# Designing a nanobody against a Rho-binding antiterminator

The target is the Rho-binding antiterminator from Undibacterium: MNNTPENTYRSVNCEFHDVLEALATRRQRCVLVYLAEDGSTQTCEALITDVYAKAGADYLRLDNASELRLDRLLQVDGERPEQFELRFPNR

The starting nanobody, numbered sequentially along its chain: QVQLVESGGGLVQAGGSLRLSCAASGSIFSIALMGWYRQAPGKQRELVAVITAGGRAFYADSVEGRSTISSDNAKNTVYLQLSSLKPEDTAVYYCNAQVLDPRNPTILDEYWGQGTQVTVSS

Modelled complex:
């Protein structure tokens, strides 16, 4: 699969990114709702162990070793990424 | 409660295009994700495309480059534009909406439309 505009990563709002980094720094378990590769929505409780950039996209590492691209997150502890776009309009 | 109404399906020649529409009504403010799935006879239902409330779109490999999902928030409607259609795209296409419960945001409710038939002739 080529990296086309339809599936190209778009960075999340900086304030939402900061929430994720804060959870990781505090070692605070959180509830994540995310879009899985098969198109299903999944919910898990996990510890974010790292937030990092790779190949032009940003990711979470979870304590079960799984990796999530940030733009697949639908909600973290009740915070939705699109709500940050409204409160903290970004560049 | 969310109701989904699909339209736009039909018979089309290979190489042609169709635009599917899905209008959402009811308790729509908590919709986190809307999308399109399809099911051909004898096959499992598969993802075609989804769009988040924030406007981020994701596509299955089988339709990447030949489809565009978009939303019109004023009409609470999501569109799937299919182009360069092939006989393999023949299926019933279903609209899907995924909703967070406002009282318990860790619970995700899921709603489906009744489906619209797309038939691509060679």
């Amino acid at each position: 699969m080529n990296n086309t505009p339809e599936n190209t990563y778009r960075s999340v709002n900086c304030e939402f990114h900061d929430v994720l980094e804060a959870l990781a720094t505090r070692r605070q378990r959180c509830v994540l709702v995310y879009l899985a590769e098969d198109g299903s929505t999944q919910t898990c409780e996990a510890l974010i162990t790292d937030v990092y950039a790779k190949a032009g996209a940003d990711y979470l590492r979870l304590d079960n070793a799984s990796e999530l691209r940030l733009d697949r997150l639908l909600q973290v502890d009740g915070e939705r990424p699109e709500q940050f776009e409204l409160r903290f309009p970004n560049r | 409660q969310v109701q989904l109404v699909e339209s736009g399906g039909g018979l089309v020649q290979a190489g042609g295009s169709l635009r599917l529409s899905c209008a959402a009504s009811g308790s729509i403010f908590s919709i986190a994700l809307m999308g399109w799935y399809r099911q051909a006879p004898g096959k499992q239902r598969e993802l075609v495309a989804v769009i988040t409330a924030g406007g981020r779109a994701f596509y299955a490999d089988s339709v990447e480059g030949r489809s565009t999902i978009s939303s019109d928030n004023a009409k609470n409607t999501v569109y799937l534009q299919l182009s360069s259609l092939k006989p393999e795209d023949t299926a019933v296409y279903y609209c899907n909406a995924q909703v967070l419960d406002p009282r318990n945001p860790t619970i995700l409710d899921e709603y489906w439309g009744q489906g619209t038939q797309v038939t691509v002739s060679s």

All structures and binding effects described here are computed predictions, not measurements.

## The CDR2 and CDR3 loops

Q: The starting nanobody is the first template, the best design so far on which swaps are made. What do F58R and Y59R in CDR2 do to it?

A: They are predicted to impair binding severely. In the template, binder Phe58 rests against target Leu35, Asp71 and Arg72, while binder Tyr59 lies on target Glu6 and makes a backbone hydrogen bond to Asn7. The variant has no reliable pose. Trading two aromatic rings for positive charges, one near target Arg72, is a plausible cause.

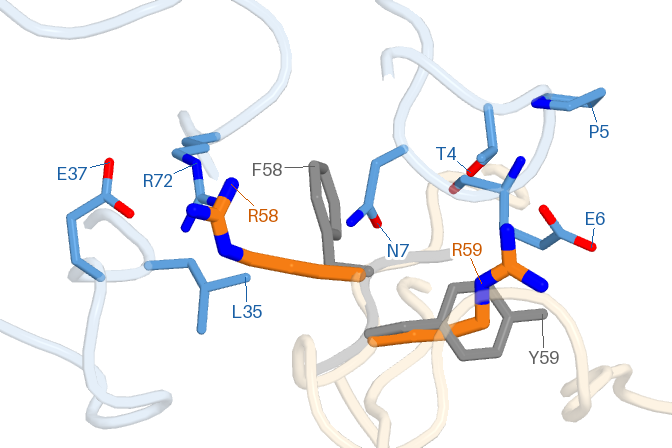
F58R and Y59R overlaid on the template's pose near target Glu6, Asn7, Leu35 and Arg72, with old side chains gray, new ones orange and target residues blue. The close-ups each come from a single predicted structure, whose polar contacts are dashed; only those that persist from model to model count as bonds in the text.

Q: The next step combines G54R, A57Y and Y59H in CDR2 with T106V in CDR3. What follows?

A: This variant is expected to be a much weaker binder. Binder Gly54 only grazes target Glu82, and binder Ala57 grazes Glu6 and Asn7, so both swaps add bulk close to the target. Binder Thr106 packs against target Val31. No convincing complex emerges, and the blame cannot be divided among the swaps.

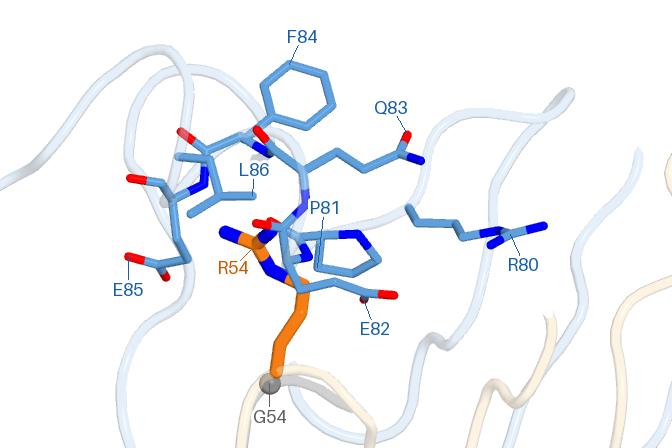
G54R overlaid on the template's pose near target Arg80, Glu82 and Glu85.

Q: How does the template respond to G54A in CDR2 with L108T in CDR3?

A: The pair is predicted to improve binding greatly, and the variant becomes the template. The methyl group of binder Ala54 packs against Glu82 in a target helix. Binder Thr108 keeps the leucine's contact with target Thr41 and adds a hydrogen bond to it. Elsewhere, binder Gln98 gains hydrogen bonds to the backbone of target Gly39 and Thr41, and framework Leu47 meets target Asp38. Either swap, or both, could supply the gain.

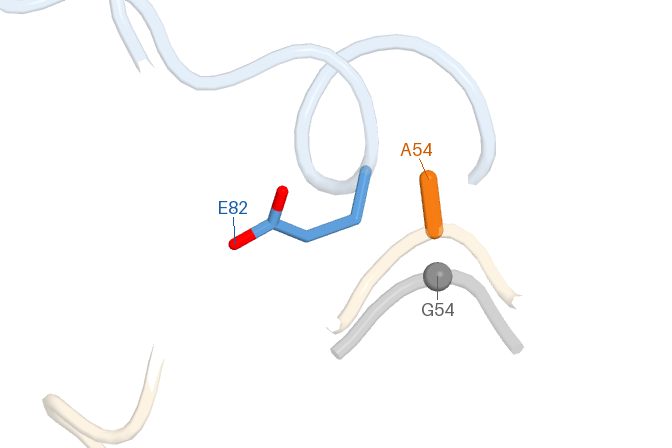
G54A beside target Glu82.

Q: What comes of A53Y and R56Q in CDR2, together with P105F and T108A in CDR3?

A: They are expected to reduce affinity sharply, and the variant cannot be placed with confidence. Binder Arg56 normally lies against target Arg10 and Asp71 and hydrogen-bonds to the backbone of Arg10 and Ser11; a shorter glutamine may not reach. Alanine at 108 lacks the hydroxyl that bonds to target Thr41, while large rings replace binder Ala53, next to target Glu82, and Pro105, near Val33 and Gln75. Any of these could matter.

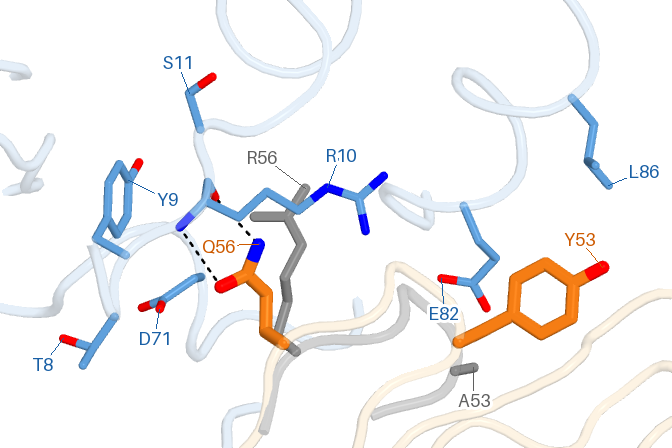
R56Q and A53Y near target Arg10, Ser11, Asp71 and Glu82.

Q: What happens with A53H alone in CDR2?

A: The variant is predicted to bind far more weakly. Binder His53 still packs against target Glu82, but binder Phe29 loses its backbone hydrogen bond to target Arg80, and binder Gln98 and Thr108 each lose a contact with target Thr41. These scattered losses suggest that a ring here nudges the whole nanobody out of position, which would also fit the earlier tyrosine.

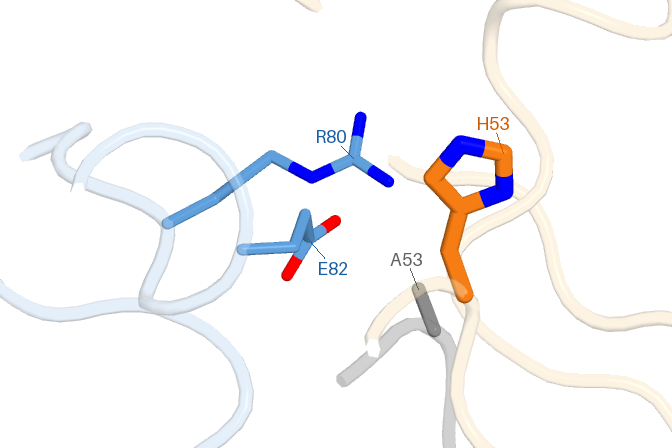
A53H beside target Arg80 and Glu82.

## CDR1 and its neighboring loops

Q: This step pairs S30G and A32N in CDR1 with T52E and Y59H in CDR2. How does it fare?

A: A far weaker binder is expected, with no dependable pose. Binder Thr52 packs against target Leu74 and binder Ala32 brushes it, so the swaps bring a charge and an amide up to a nonpolar side chain, which may be costly. Binder Tyr59's fit against target Pro5 and Glu6 is also at stake, as is Ser30's faint contact with target Arg80.

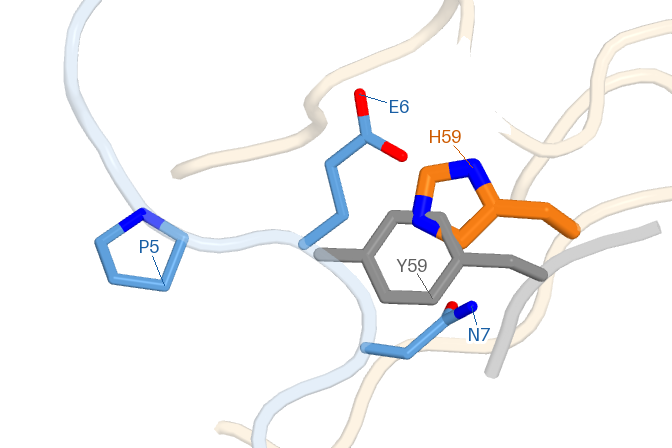
Y59H near target Pro5, Glu6 and Asn7.

Q: What about A32R in CDR1, A57L and Y59L in CDR2, and P105T in CDR3?

A: Together they are predicted to impair binding heavily. Binder Ala57 has no stable target contact, and Ala32 and Pro105 have only marginal ones, yet no trustworthy complex forms. Arginine may be too large beside target Leu74, and removing proline may loosen CDR3. Binder Tyr59 is also replaced again, so the existing contacts do not single out a cause.

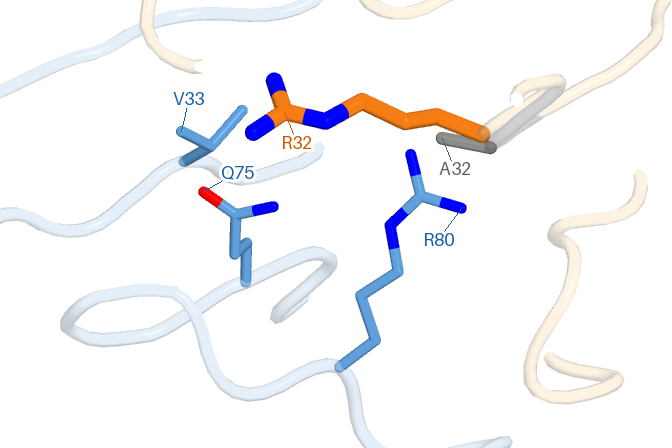
A32R overlaid on the template's pose near target Val33, Gln75 and Arg80.

Q: What does the single CDR1 swap L33Q do?

A: It is expected to reduce affinity. Binder Leu33 lightly touches target Leu35, Gly39 and Thr41, whereas the glutamine packs against Leu74. Meanwhile, binder Phe29 loses its backbone bond to target Arg80, Gln98 its packing on target Thr41, and Leu100 its packing on target Val33. A polar amide probably suits this leucine-lined patch poorly.

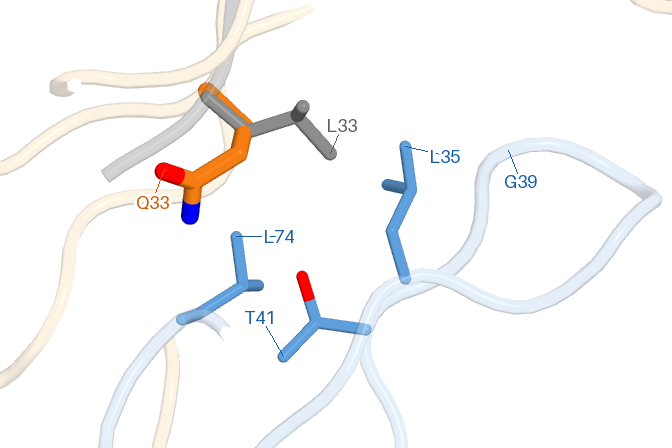
L33Q among target Leu35, Gly39, Thr41 and Leu74.

## The target's strands and Arg10 loop

Q: How does T106Y in CDR3 compare with the template?

A: It is predicted to bind more tightly and is kept as the new template. Binder Thr106 packs against target Thr43 alone, while tyrosine spans both Val31 and Thr43, and binder Pro105 now meets Val31 too. The broader cover of these strand residues apparently outweighs two lost hydrogen bonds, from binder Phe29 to target Arg80 and from binder Gln98 to target Thr41.

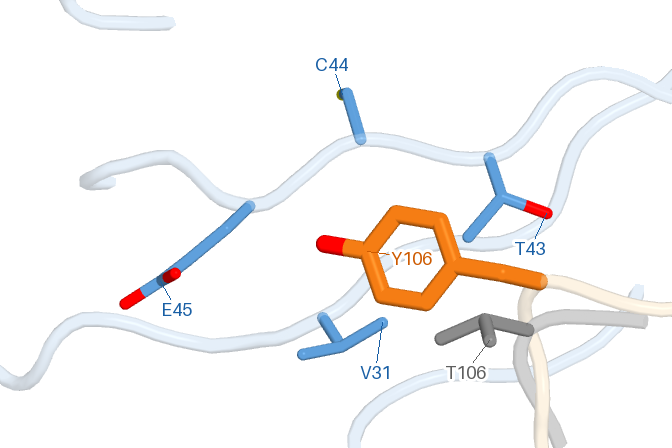
T106Y beside target Val31, Thr43, Cys44 and Glu45.

Q: What results from F29L in CDR1 plus V50Q, T52V and R56I in CDR2?

A: The set is expected to reduce affinity drastically, leaving no credible pose. Binder Phe29 hardly reaches target Arg80, but the other positions are well engaged. Glutamine puts a polar group where binder Val50 meets target Leu35, valine removes binder Thr52's hydroxyl near target Leu74, and isoleucine cannot reproduce binder Arg56's salt bridge to target Glu85. Their separate costs are unknown.

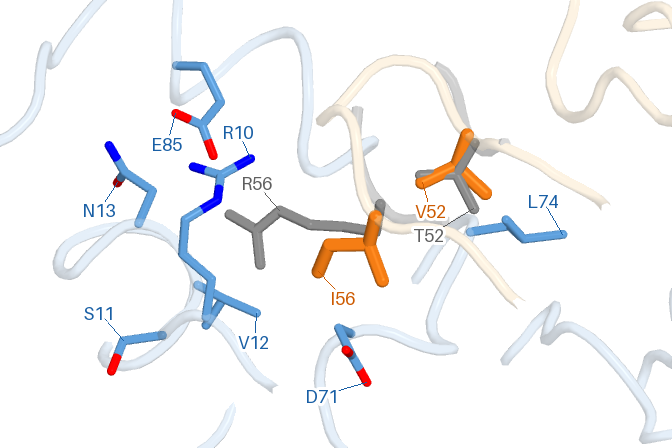
R56I and T52V overlaid on the template's pose near target Arg10, Asp71, Leu74 and Glu85.

Q: What is the effect of S30D in CDR1 with G55S, F58D and Y59Q in CDR2?

A: Much weaker binding is predicted, and the complex is too uncertain to read. In the template, binder Ser30 makes a backbone hydrogen bond to target Arg80, and binder Gly55 skims Arg10. The aromatic pair at 58 and 59 covers target Leu35, Asp71, Arg72, Glu6 and Asn7. Losing both rings is a likely contributor, since smaller polar side chains cover less surface.

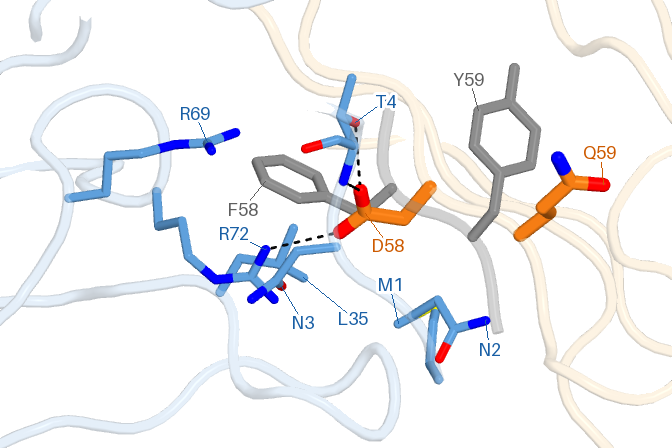
F58D and Y59Q near target Asn3, Leu35, Arg69 and Arg72.

Q: How do F29S, S30Q and L33A in CDR1 fare alongside R56F in CDR2?

A: This design is expected to be a stronger binder, so all four swaps enter the template. Binder Phe56 lies along target Arg10, Ser11, Val12 and Asp71. It gives up arginine's hydrogen bonds and salt bridge but removes a positive charge next to target Arg10, whose backbone now bonds to binder Ala54.

In CDR1, the backbone bond to target Arg80 shifts from position 30 to Ser29, and binder Ala32 takes over the packing on target Leu74 as residue 33 shrinks. Binder Gln98 gains contact with target Ser40 but loses its bond to Gly39, and binder Thr108 loses its bond to target Thr41. The gain belongs to the set as a whole.

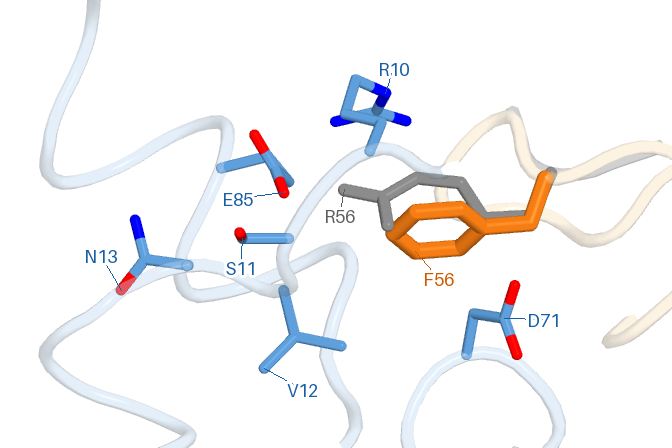
R56F beside target Arg10, Ser11, Val12 and Asp71.

Q: What does L100I in CDR3 change?

A: Predicted binding is essentially unchanged, and the template keeps leucine. Binder Ile100 retains the packing against target Val33 and Gln75 and adds Leu74. The site seems to accept either branched nonpolar side chain, and the extra contact brings no evident benefit.

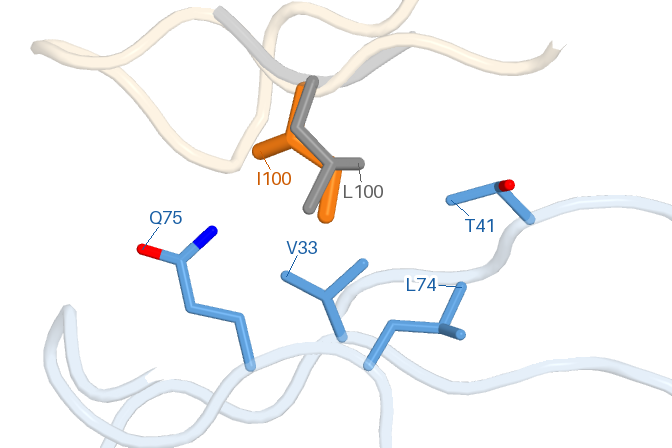
L100I among target Val33, Leu74 and Gln75.

Q: What happens when CDR2 takes A54E and G55L?

A: These swaps are predicted to impair binding substantially. Binder Glu54 keeps its contacts with target Arg10 and Pro81 but moves from Glu82 to Glu85, bringing two negative charges together. Binder Leu55 adds a backbone bond to target Arg10, and Gln98 regains its bond to target Gly39. However, binder Ile31 loses its backbone bond to target Arg80, and Phe56 leaves target Ser11. Repulsion and added bulk are both plausible causes.

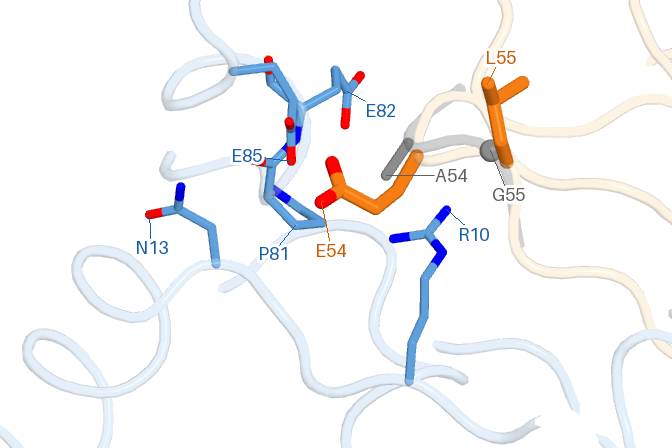
A54E and G55L near target Arg10, Pro81, Glu82 and Glu85.

## Around target Thr41 and Thr43

Q: How do Q30N in CDR1 and T108V in CDR3 compare with the template?

A: Affinity is expected to stay about the same, and neither swap is carried forward. Binder Val108 packs against target Thr41 as threonine does, suggesting that the hydroxyl is dispensable in this template. Binder Asn30 gains a hydrogen bond to target Arg80, and Gln98 one to target Gly39. Lost contacts, from binder Tyr37, Gln98 and Leu100 to target Asp38, Ser40 and Val33 respectively, may offset these.

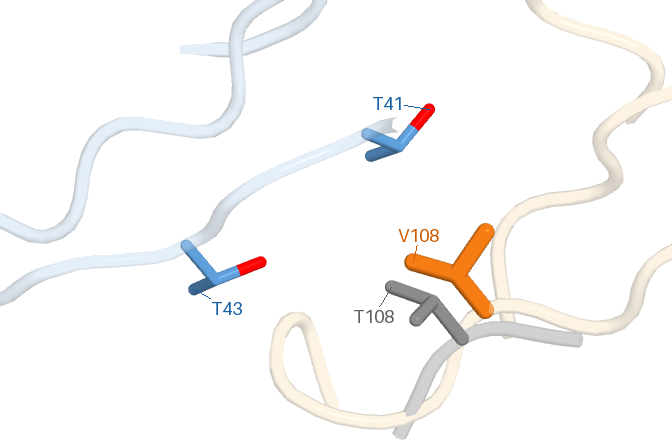
T108V beside target Thr41 and Thr43.

Q: What follows from F58E in CDR2 with T108H in CDR3?

A: The variant is predicted to bind much more weakly. Binder Glu58 forms salt bridges with target Arg69 and Arg72 but abandons the ring's packing on Leu35, Asp71 and Arg72. Binder His108 keeps target Thr41, reaches Gln42 and hydrogen-bonds to Thr43. Binder Tyr37, Phe56 and Gln98 lose contacts with target Asp38, Ser11 and Ser40 respectively. The new polar interactions probably cannot repay the lost packing, though the histidine may share the blame.

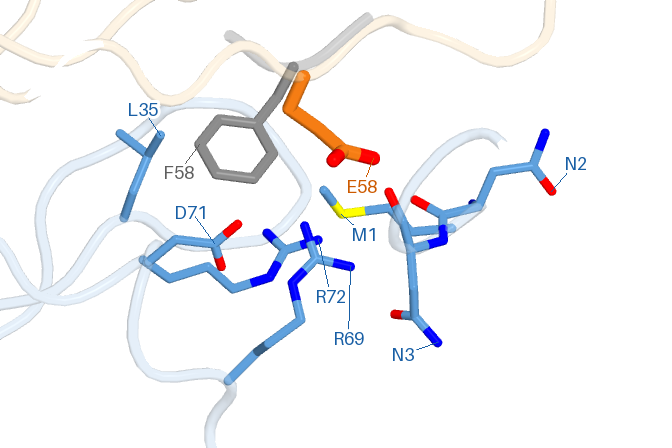
F58E near target Leu35, Arg69, Asp71 and Arg72.

Q: What do S29N in CDR1, F56L in CDR2, and L100M and Y106F in CDR3 do together?

A: They are expected to reduce affinity greatly, and no reliable pose is found. Each swap is chemically modest, but each alters a working contact: binder Ser29 with target Arg80, Phe56 with the target's Arg10 loop, Leu100 with target Val33 and Gln75, and Tyr106 with target Val31 and Thr43. Small misfits may add up, or one may dominate. The template stands.

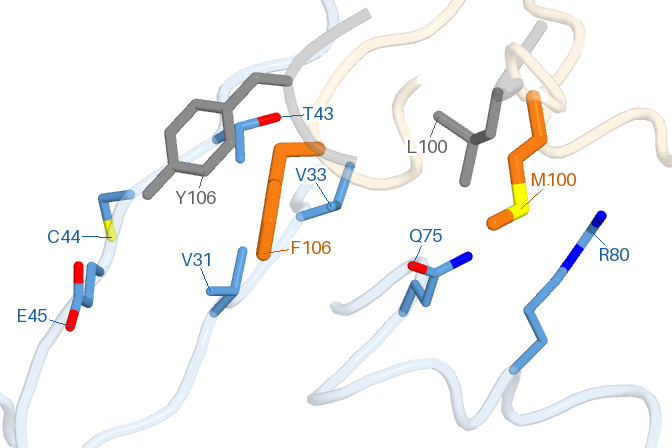
Y106F and L100M overlaid on the template's pose near target Val31, Val33, Thr43 and Gln75.

## The whole interface

The best design carries F29S, S30Q, L33A, G54A, R56F, T106Y and L108T. Its interface is modelled with confidence, and it is predicted to bind far more tightly than the starting nanobody.

Its sequence is: QVQLVESGGGLVQAGGSLRLSCAASGSISQIAAMGWYRQAPGKQRELVAVITAAGFAFYADSVEGRSTISSDNAKNTVYLQLSSLKPEDTAVYYCNAQVLDPRNPYITDEYWGQGTQVTVSS

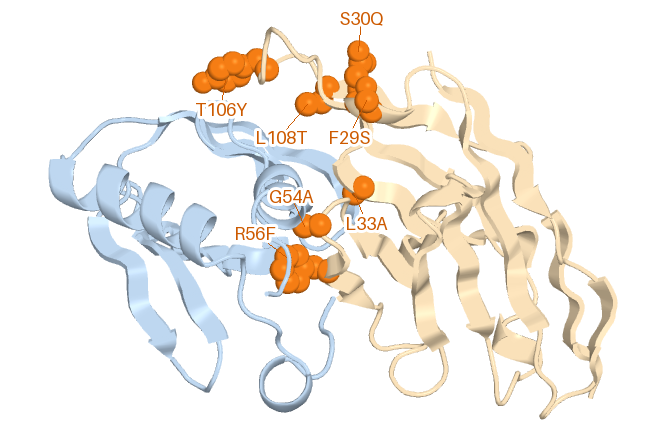
The whole final complex, with the target pale blue, the binder pale orange and side chains that differ from the start shown as orange spheres.

Q: What does this target want from a binder?

A: The predictions favor aromatic rings on its broad surfaces: binder Phe56 along target Arg10 to Val12, Phe58 against target Leu35, Asp71 and Arg72, and Tyr106 across target Val31 and Thr43. Only the tyrosine's benefit is shown in isolation. Binder Tyr59, near the target's N-terminus, also seems worth keeping, although it is only ever replaced in company with other swaps.

Between these rings, the predictions favor compact side chains: alanines at binder 53 and 54 against target Glu82, Ala32 and Thr52 against target Leu74, and Val50 against target Leu35. Leucine or isoleucine suits binder position 100, and threonine or valine suits 108. Hydrogen bonds complete the fit, from CDR1 to target Arg80, from binder Gln98 to target Thr41, and from framework Tyr37 to the backbone of target Asp38 and Gly39.

The clearest things to avoid are a ring at binder position 53 and glutamine at 33. Combined swaps also argue against a charge at 58, even one that forms salt bridges, and against long charged side chains at 54.